# Editing a helical minibinder against a bacterial COQ10 START domain protein

The starting design is a 71-residue minibinder with three helices, modelled against a bacterial coenzyme Q-binding protein COQ10 START domain-containing protein.

Target sequence: MRSIERSAIVPYSAVAMYELVADIERYPDFLPWCEAACIVSRLDDKVIAGLTIGLGALRTTFTTSNKLAGPQAMIMSLVDGPFRFLEGRWRFDALGNSGCKVLLDMEFEFSSTAQDLLFGRAYELACNDLIGAFTLRARTLYDDRQPY

Starting design: SKSKAERILDRFAEEFEEKVDSPDDEIKALASSYLDQLLSVIENGEGSRPEAVSVLAVFLFFMLAFFSARQ

Computed backbone of the complex, before any changes:
């Protein structure tokens, strides 16, 4: 099992950051690896989403289950896919009225030791950059508009 | 214009299509070779890091999905 923990402090509220992360259908607008996103179902605090990861001629689609606990947390889990499990746990800790500490805790396990040896460190490298894509998006959405 | 990472991914896609029916060990060797090339682009700071990491992510998910489907 591999685990990655990253955090960032941003000058946007916990609610704003939660809403940005929970808006899965907008992921293709700012994640270059995300070619498409769709909502399969919404029921209570659970959202099932389909994501297409793709660039150029390569693409693959997988399904996520998203447990919403807004504005404090969101947990994205792989429903079906190439891992034994893959889970991203987001937390949004308010810092006063207008700031937030964003935490991302990624855990994953490959289906085999051979896959882990071949791909494991490269996946860790890719996961380390994920939180930065969202903090960059927040600047694009919120700095120009001053949502408060 | 395409980044170095994107060109590496395109070459991988062409070679993978030609070899998709090969034994798993040959496909793993191909994947390992292109993985090393993508990691080198990132390590050497060649081009935009967010773009290169996105190419790496697509490559990794695609290959993992491929190996999982063959089990």
């Amino acid at each position: 099992m591999r685990s990655i923990e990253r955090s960032a402090i941003v000058p946007y509220s916990a609610v704003a950051m939660y809403e940005l992360v929970a808006d899965i259908e907008r992921y293709p607008d700012f994640l270059p690896w995300c070619e498409a996103a769709c909502i399969v179902s919404r029921l209570d605090d659970k959202v099932i989403a389909g994501l297409t990861i793709g660039l150029g001629a390569l693409r693959t689609t997988f399904t996520t289950s998203n447990k919403l606990a807004g504005p404090q947390a969101m947990i994205m889990s792989l429903v079906d896919g190439p891992f034994r499990f893959l889970e991203g746990r987001w937390r949004f800790d308010a810092l006063g009225n207008s700031g937030c500490k964003v935490l991302l805790d990624m855990e994953f396990e490959f289906s085999s030791t051979a896959q882990d040896l071949l791909f494991g460190r490269a996946y860790e490298l890719a996961c380390n950059d994920l939180i930065g894509a969202f903090t960059l998006r927040a600047r694009t959405l919120y700095d120009d508009r001053q949502p408060y | 214009s395409k980044s170095k990472a994107e060109r590496i991914l395109d070459r991988f896609a062409e070679e993978f299509e030609e070899k998709v029916d090969s034994p798993d060990d040959e496909i793993k060797a191909l994947a390992s070779s292109y993985l090393d090339q993508l990691l080198s682009v990132i390590e050497n700071g060649e081009g935009s890091r967010p773009e290169a990491v996105s190419v790496l992510a697509v490559f990794l998910f695609f290959m993992l999905a491929f190996f999982s489907a063959r089990q």

The binder's third helix lies along a largely hydrophobic target surface that includes Trp33, Ile53, Phe83, Phe119 and Tyr123, while binder Arg49 forms a salt bridge with target Asp129. Helix 1 rests against the target's strand residues Leu55 and Leu58, and helix 2 meets a target helix at Ala122 and Leu125.

All structures and binding changes here come from computational predictions of each variant's interface, not from measurements. Each variant is built from the baseline, the best design so far, and compared with it.

## F61W

What happens when binder Phe61, in helix 3, becomes tryptophan?

Result: F61W ranks better and becomes the baseline. Like the phenylalanine, the tryptophan touches target Ile53, Phe62, Phe83, Leu86 and Tyr123, and it also reaches Leu78 and Pro82, although a backbone hydrogen bond to Tyr123 drops out. The larger ring probably fills this hydrophobic pocket more completely.

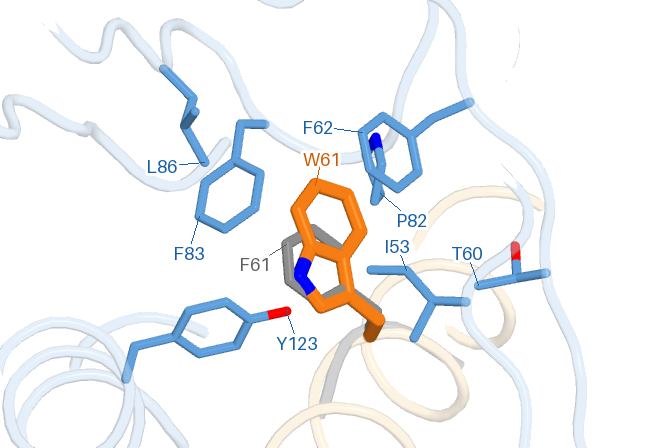
F61W, with the old side chain in gray, the new one in orange and target residues, including Ile53, Phe83 and Tyr123, in blue. Throughout, dashed lines are the polar contacts of just the one model drawn; the discussion ignores those that don't recur across predictions.

## M63I

How does isoleucine fare in place of binder Met63, in helix 3?

Result: M63I scores far below the baseline. The methionine lies against target Phe119, but the variant cannot be placed reliably on the target, so its contacts are unknown. A side chain that branches next to the backbone may suit this helical site less well than flexible methionine.

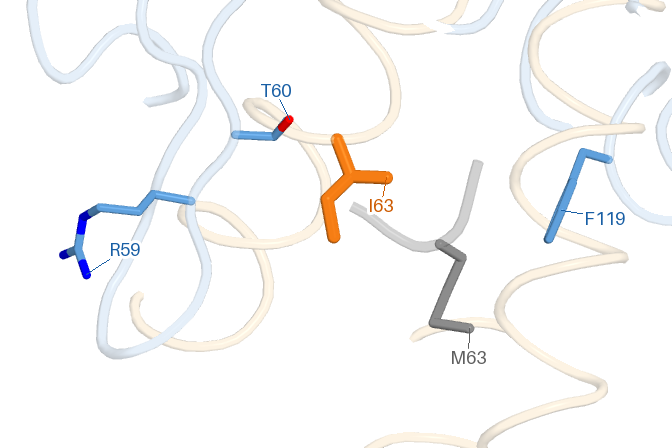
M63I laid onto the earlier design's pose, near target Arg59, Thr60 and Phe119.

## A65L

What comes of enlarging binder Ala65, in helix 3, to leucine?

Result: A65L is computed to be strongly unfavorable. Leucine keeps the alanine's contact with target Pro82 and adds Thr60. Meanwhile, binder Trp61 gains target Thr60 and loses Leu86, suggesting that the added bulk shifts the tryptophan in its pocket.

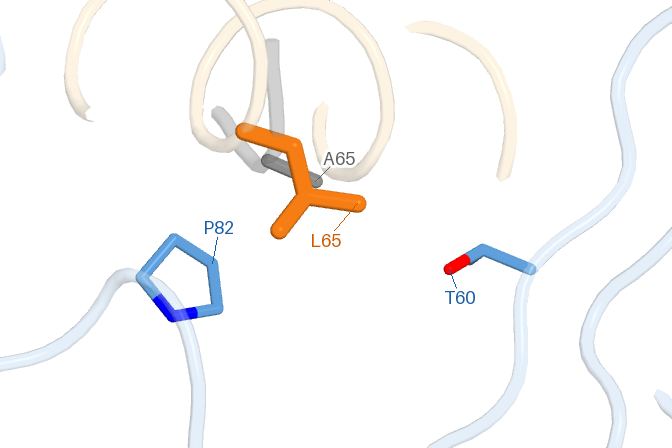
A65L beside target Thr60 and Pro82.

## L64P

What does proline do in place of binder Leu64, in helix 3?

Result: L64P is expected to reduce affinity sharply. Leucine touches target Pro82, Phe83, Phe110, Gln115 and Phe119, of which proline retains only Pro82 and Phe119. Binder Ser68 also slips off target Pro82. Proline has little reach and lacks the backbone NH used in helical hydrogen bonds, so both packing and helix shape probably suffer.

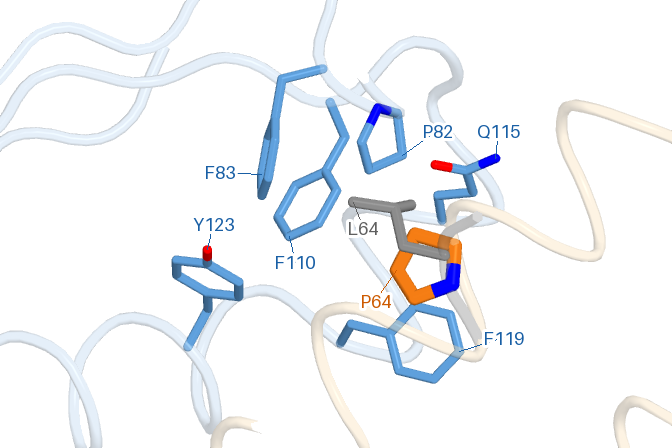
L64P among target Pro82, Phe83, Phe110, Gln115, Phe119 and Tyr123.

## F12G

What if binder Phe12, in helix 1, becomes glycine?

Result: F12G ranks worse. The ring's contact with target Leu58 disappears, and glycine makes no lasting contact of its own. Binder Ala31 picks up target Phe119, but binder Ile42 and Ser68 lose target Leu125 and Pro82, respectively. Removing the ring may loosen the helix and alter how the whole binder sits.

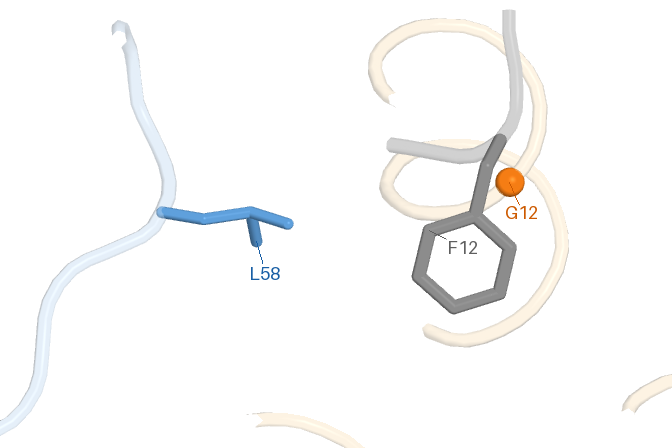
F12G next to target Leu58.

## I42P

How does the design respond to proline at binder Ile42, in helix 2?

Result: I42P is predicted to be very harmful. Isoleucine rests on target Leu125, whereas proline has no consistent partner on the target. Binder Leu56 gains target Ala126, which apparently cannot offset the lost packing and the likely strain on helix 2.

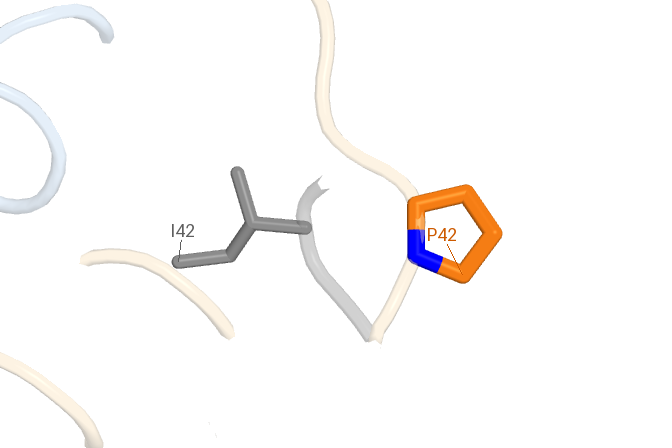
I42P with the old binder laid onto the new pose and no target residue near enough to be drawn.

## L39M

What follows from exchanging binder Leu39, in helix 2, for methionine?

Result: L39M ranks far worse. Leucine contacts target Ala122, but the variant yields no trustworthy binding arrangement to compare. A compact, branched side chain may support this spot better than a long, flexible one, though the contacts cannot confirm it.

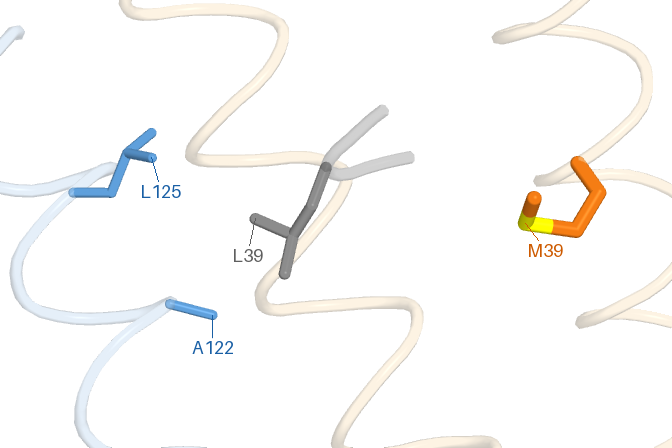
L39M superimposed on the earlier design's pose, with target Ala122 and Leu125.

## L56M and V58I

What happens when binder Leu56 becomes methionine and Val58 becomes isoleucine, both in helix 3?

Result: Together, L56M and V58I score far below the baseline. Where leucine only grazes target Ala122 and Leu125, methionine settles against both and Ala126. Isoleucine keeps valine's contacts with target Trp33, Ile53, Gly54 and Leu55 but loses Leu58, and binder Val55 parts from target Leu55. Crowding against the target strand is plausible, but neither edit can be singled out.

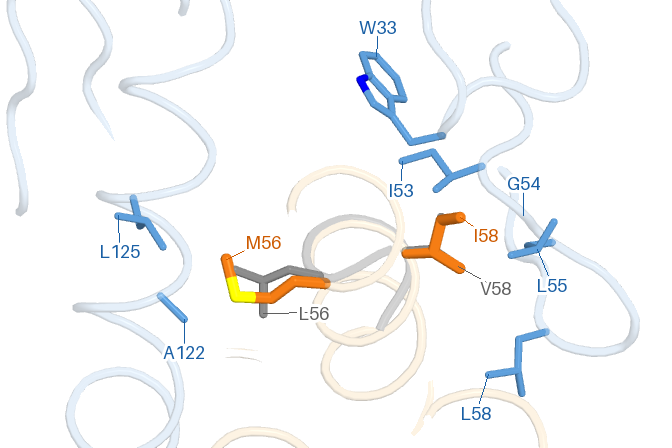
V58I and L56M with target Trp33, Ile53, Gly54, Leu55, Leu58, Ala122 and Leu125.

## L9K

What is the effect of lysine at binder Leu9, in helix 1?

Result: L9K is expected to reduce affinity greatly. Leucine spans target Leu55 and Leu58, while lysine touches only Leu55. Binder Phe12 and Ala13 switch from target Leu58 to Leu55, binder Phe16 takes up target Leu58, and binder Leu35 loses target Ala122. Helix 1 seems to slide, perhaps because a charge sits poorly on this oily patch.

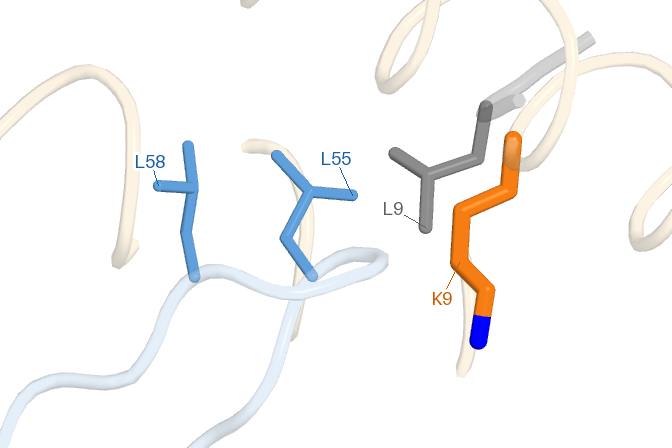
L9K alongside target Leu55 and Leu58.

## V58L

How does leucine compare with valine at binder position 58?

Result: V58L is computed to be highly unfavorable. Valine nestles among target Trp33, Ile53, Gly54, Leu55 and Leu58, and with leucine the binder's placement becomes uncertain. The site may have little room for an extra carbon, a reading that also fits the variant containing V58I.

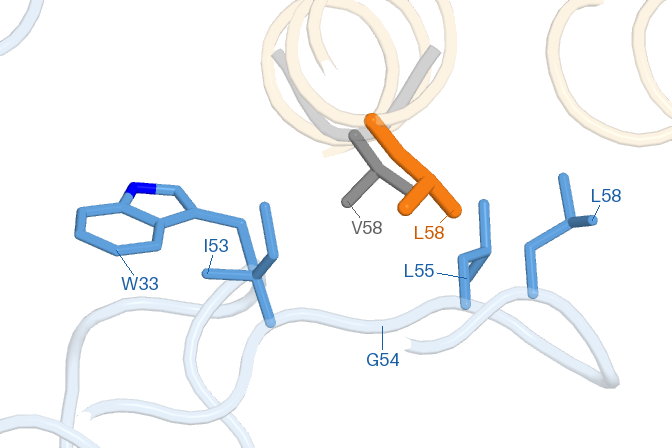
V58L amid target Trp33, Ile53, Gly54, Leu55 and Leu58.

## L39I

What about isoleucine at binder Leu39?

Result: L39I is predicted to be harmless, ranking about level with the baseline, and is not carried forward. Isoleucine preserves the contact with target Ala122, and binder Leu56 gains target Leu125. Set beside L39M, this suggests that shape matters here as well as hydrophobicity, with either branched isomer serving.

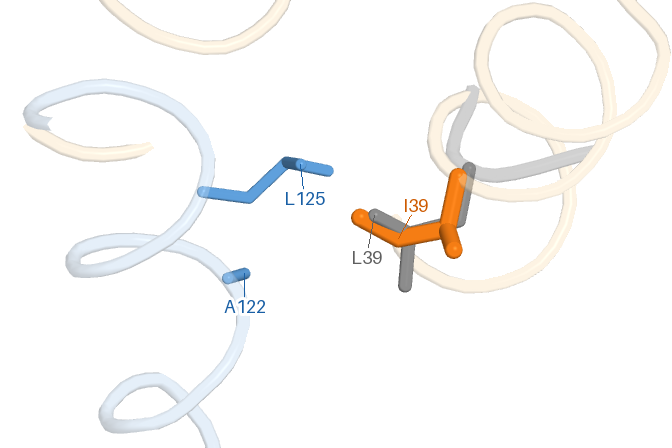
L39I near target Ala122 and Leu125.

## V53M

What changes when binder Val53, in helix 3, becomes methionine?

Result: V53M ranks much worse. Methionine adds target Leu125 to valine's contacts with Ala126 and Asp129, and binder Ser68 gains target Gly81. However, the salt bridge from binder Arg49 to target Asp129 breaks, and binder Ser54 and Val58 lose target Pro32 and Leu58, respectively. The longer chain probably pushes its neighbors out of position.

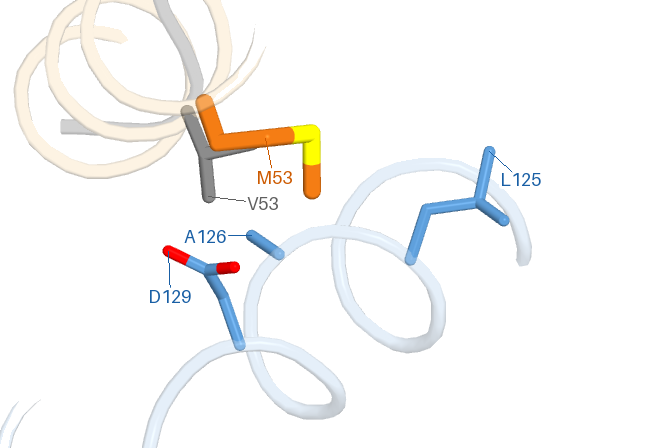
V53M facing target Leu125, Ala126 and Asp129.

## I42F

How does phenylalanine do at binder Ile42?

Result: I42F scores below the baseline. Both side chains touch target Leu125, but in the variant binder Val58 loses target Leu58. The bulkier ring may tilt the binder, though the local contacts offer no clear explanation.

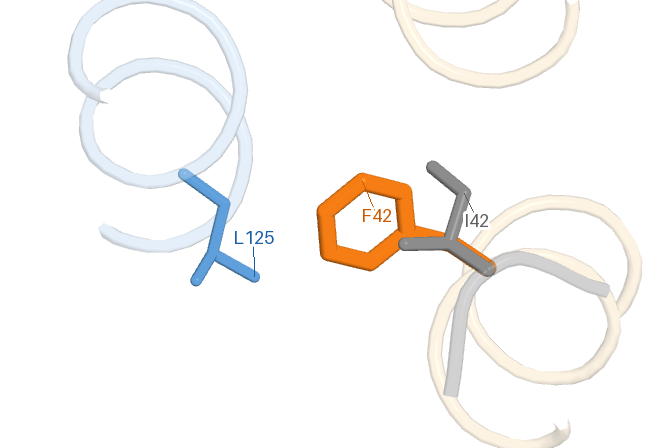
I42F beside target Leu125.

## F62Y

What if binder Phe62, in helix 3, gains a hydroxyl to become tyrosine?

Result: F62Y is predicted to be helpful and joins F61W in the baseline. Either ring lies against target Leu58, no new hydrogen bond appears, and binder Ser68 stops packing against target Pro82. The contacts do not explain the gain, although a hydroxyl could suit a partly exposed ring.

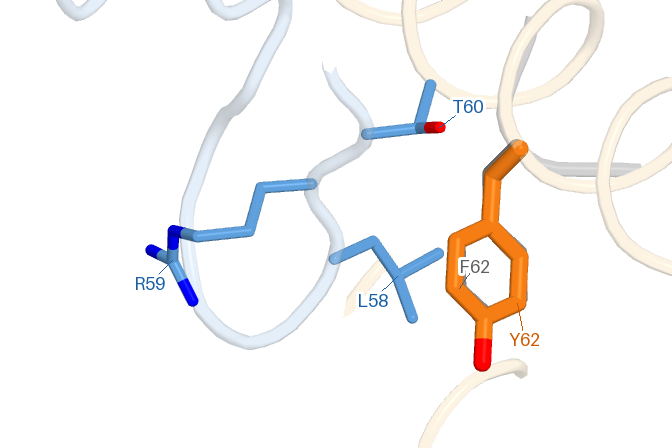
F62Y with target Leu58, Arg59 and Thr60.

## L60Q

What does glutamine do in place of binder Leu60, in helix 3?

Result: L60Q ranks far worse than the baseline. Glutamine keeps leucine's contacts with target Phe119, Ala122 and Tyr123 and adds a hydrogen bond to the backbone of Phe119. Binder Leu35 and Ser68 also gain target Leu118 and Pro82, respectively. The cost of burying a polar amide among hydrophobic residues probably outweighs these additions.

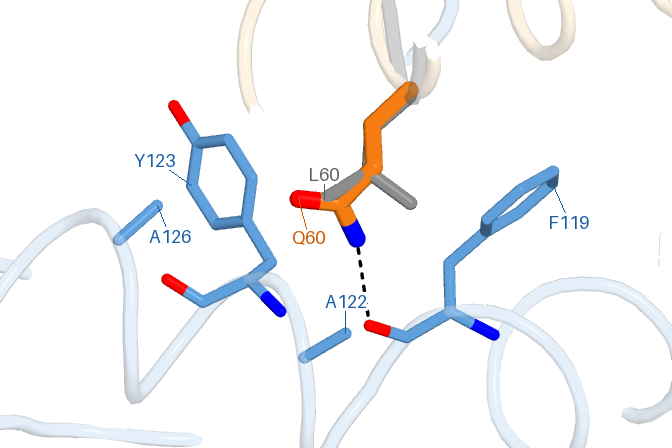
L60Q against target Phe119, Ala122, Tyr123 and Ala126.

## A57F and L64I

What happens when binder Ala57 becomes phenylalanine and Leu64 becomes isoleucine, both in helix 3?

Result: A57F with L64I scores above the baseline, and both edits are kept. Alanine only brushes target Ile53 and Ala126, whereas phenylalanine reaches Trp33, Ile53, Tyr123 and Leu130. Isoleucine retains target Pro82, Phe83, Phe110 and Phe119 but gives up Gln115, which binder Phe67 now touches. Binder Ser68 gains a hydrogen bond to the backbone of target Pro82, binder Ala65 trades target Thr60 for Pro82, and binder Val58 loses target Leu58. The new ring plausibly fills vacant hydrophobic space, but neither edit is tested alone, so the gain belongs to the pair.

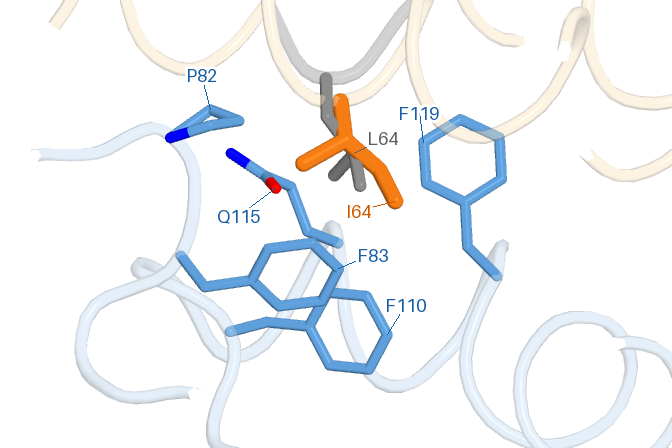
L64I among target Pro82, Phe83, Phe110, Gln115 and Phe119.

## The final design

The best design carries A57F, F61W, F62Y and L64I. It ranks far better than the start, and its interface is predicted with confidence.

Final sequence: SKSKAERILDRFAEEFEEKVDSPDDEIKALASSYLDQLLSVIENGEGSRPEAVSVLFVFLWYMIAFFSARQ

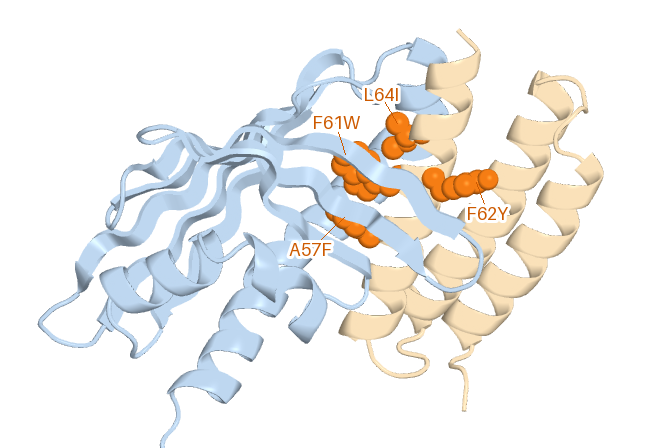
The whole final complex, with the target in pale blue, the binder in pale orange and the side chains that differ from the start as orange spheres.

## What does this target want from a binder?

The predictions favor a hydrophobic helix 3 with well-placed aromatic rings. They prefer tryptophan at binder position 61, in the pocket around target Phe83 and Tyr123, and tyrosine at binder position 62, against target Leu58. Binder Phe57 and Ile64 are favored as a pair, reaching toward target Trp33 and Phe110, respectively.

Elsewhere on that binder helix, they favor keeping Val53, Val58 and Ala65 small, Leu60 nonpolar and Met63 unchanged, with the Arg49 salt bridge probably worth preserving. The supporting helices do best with hydrophobic side chains: binder Leu9 and Phe12 against the target strand, and Ile42 plus leucine or isoleucine at 39 against the target helix.

The predictions argue against proline or glycine at the helical contacts tested, charged or amide side chains in place of interface leucines, and extra bulk where a small residue already fits. An added contact or hydrogen bond is not enough by itself, since several variants gain one and still rank far worse.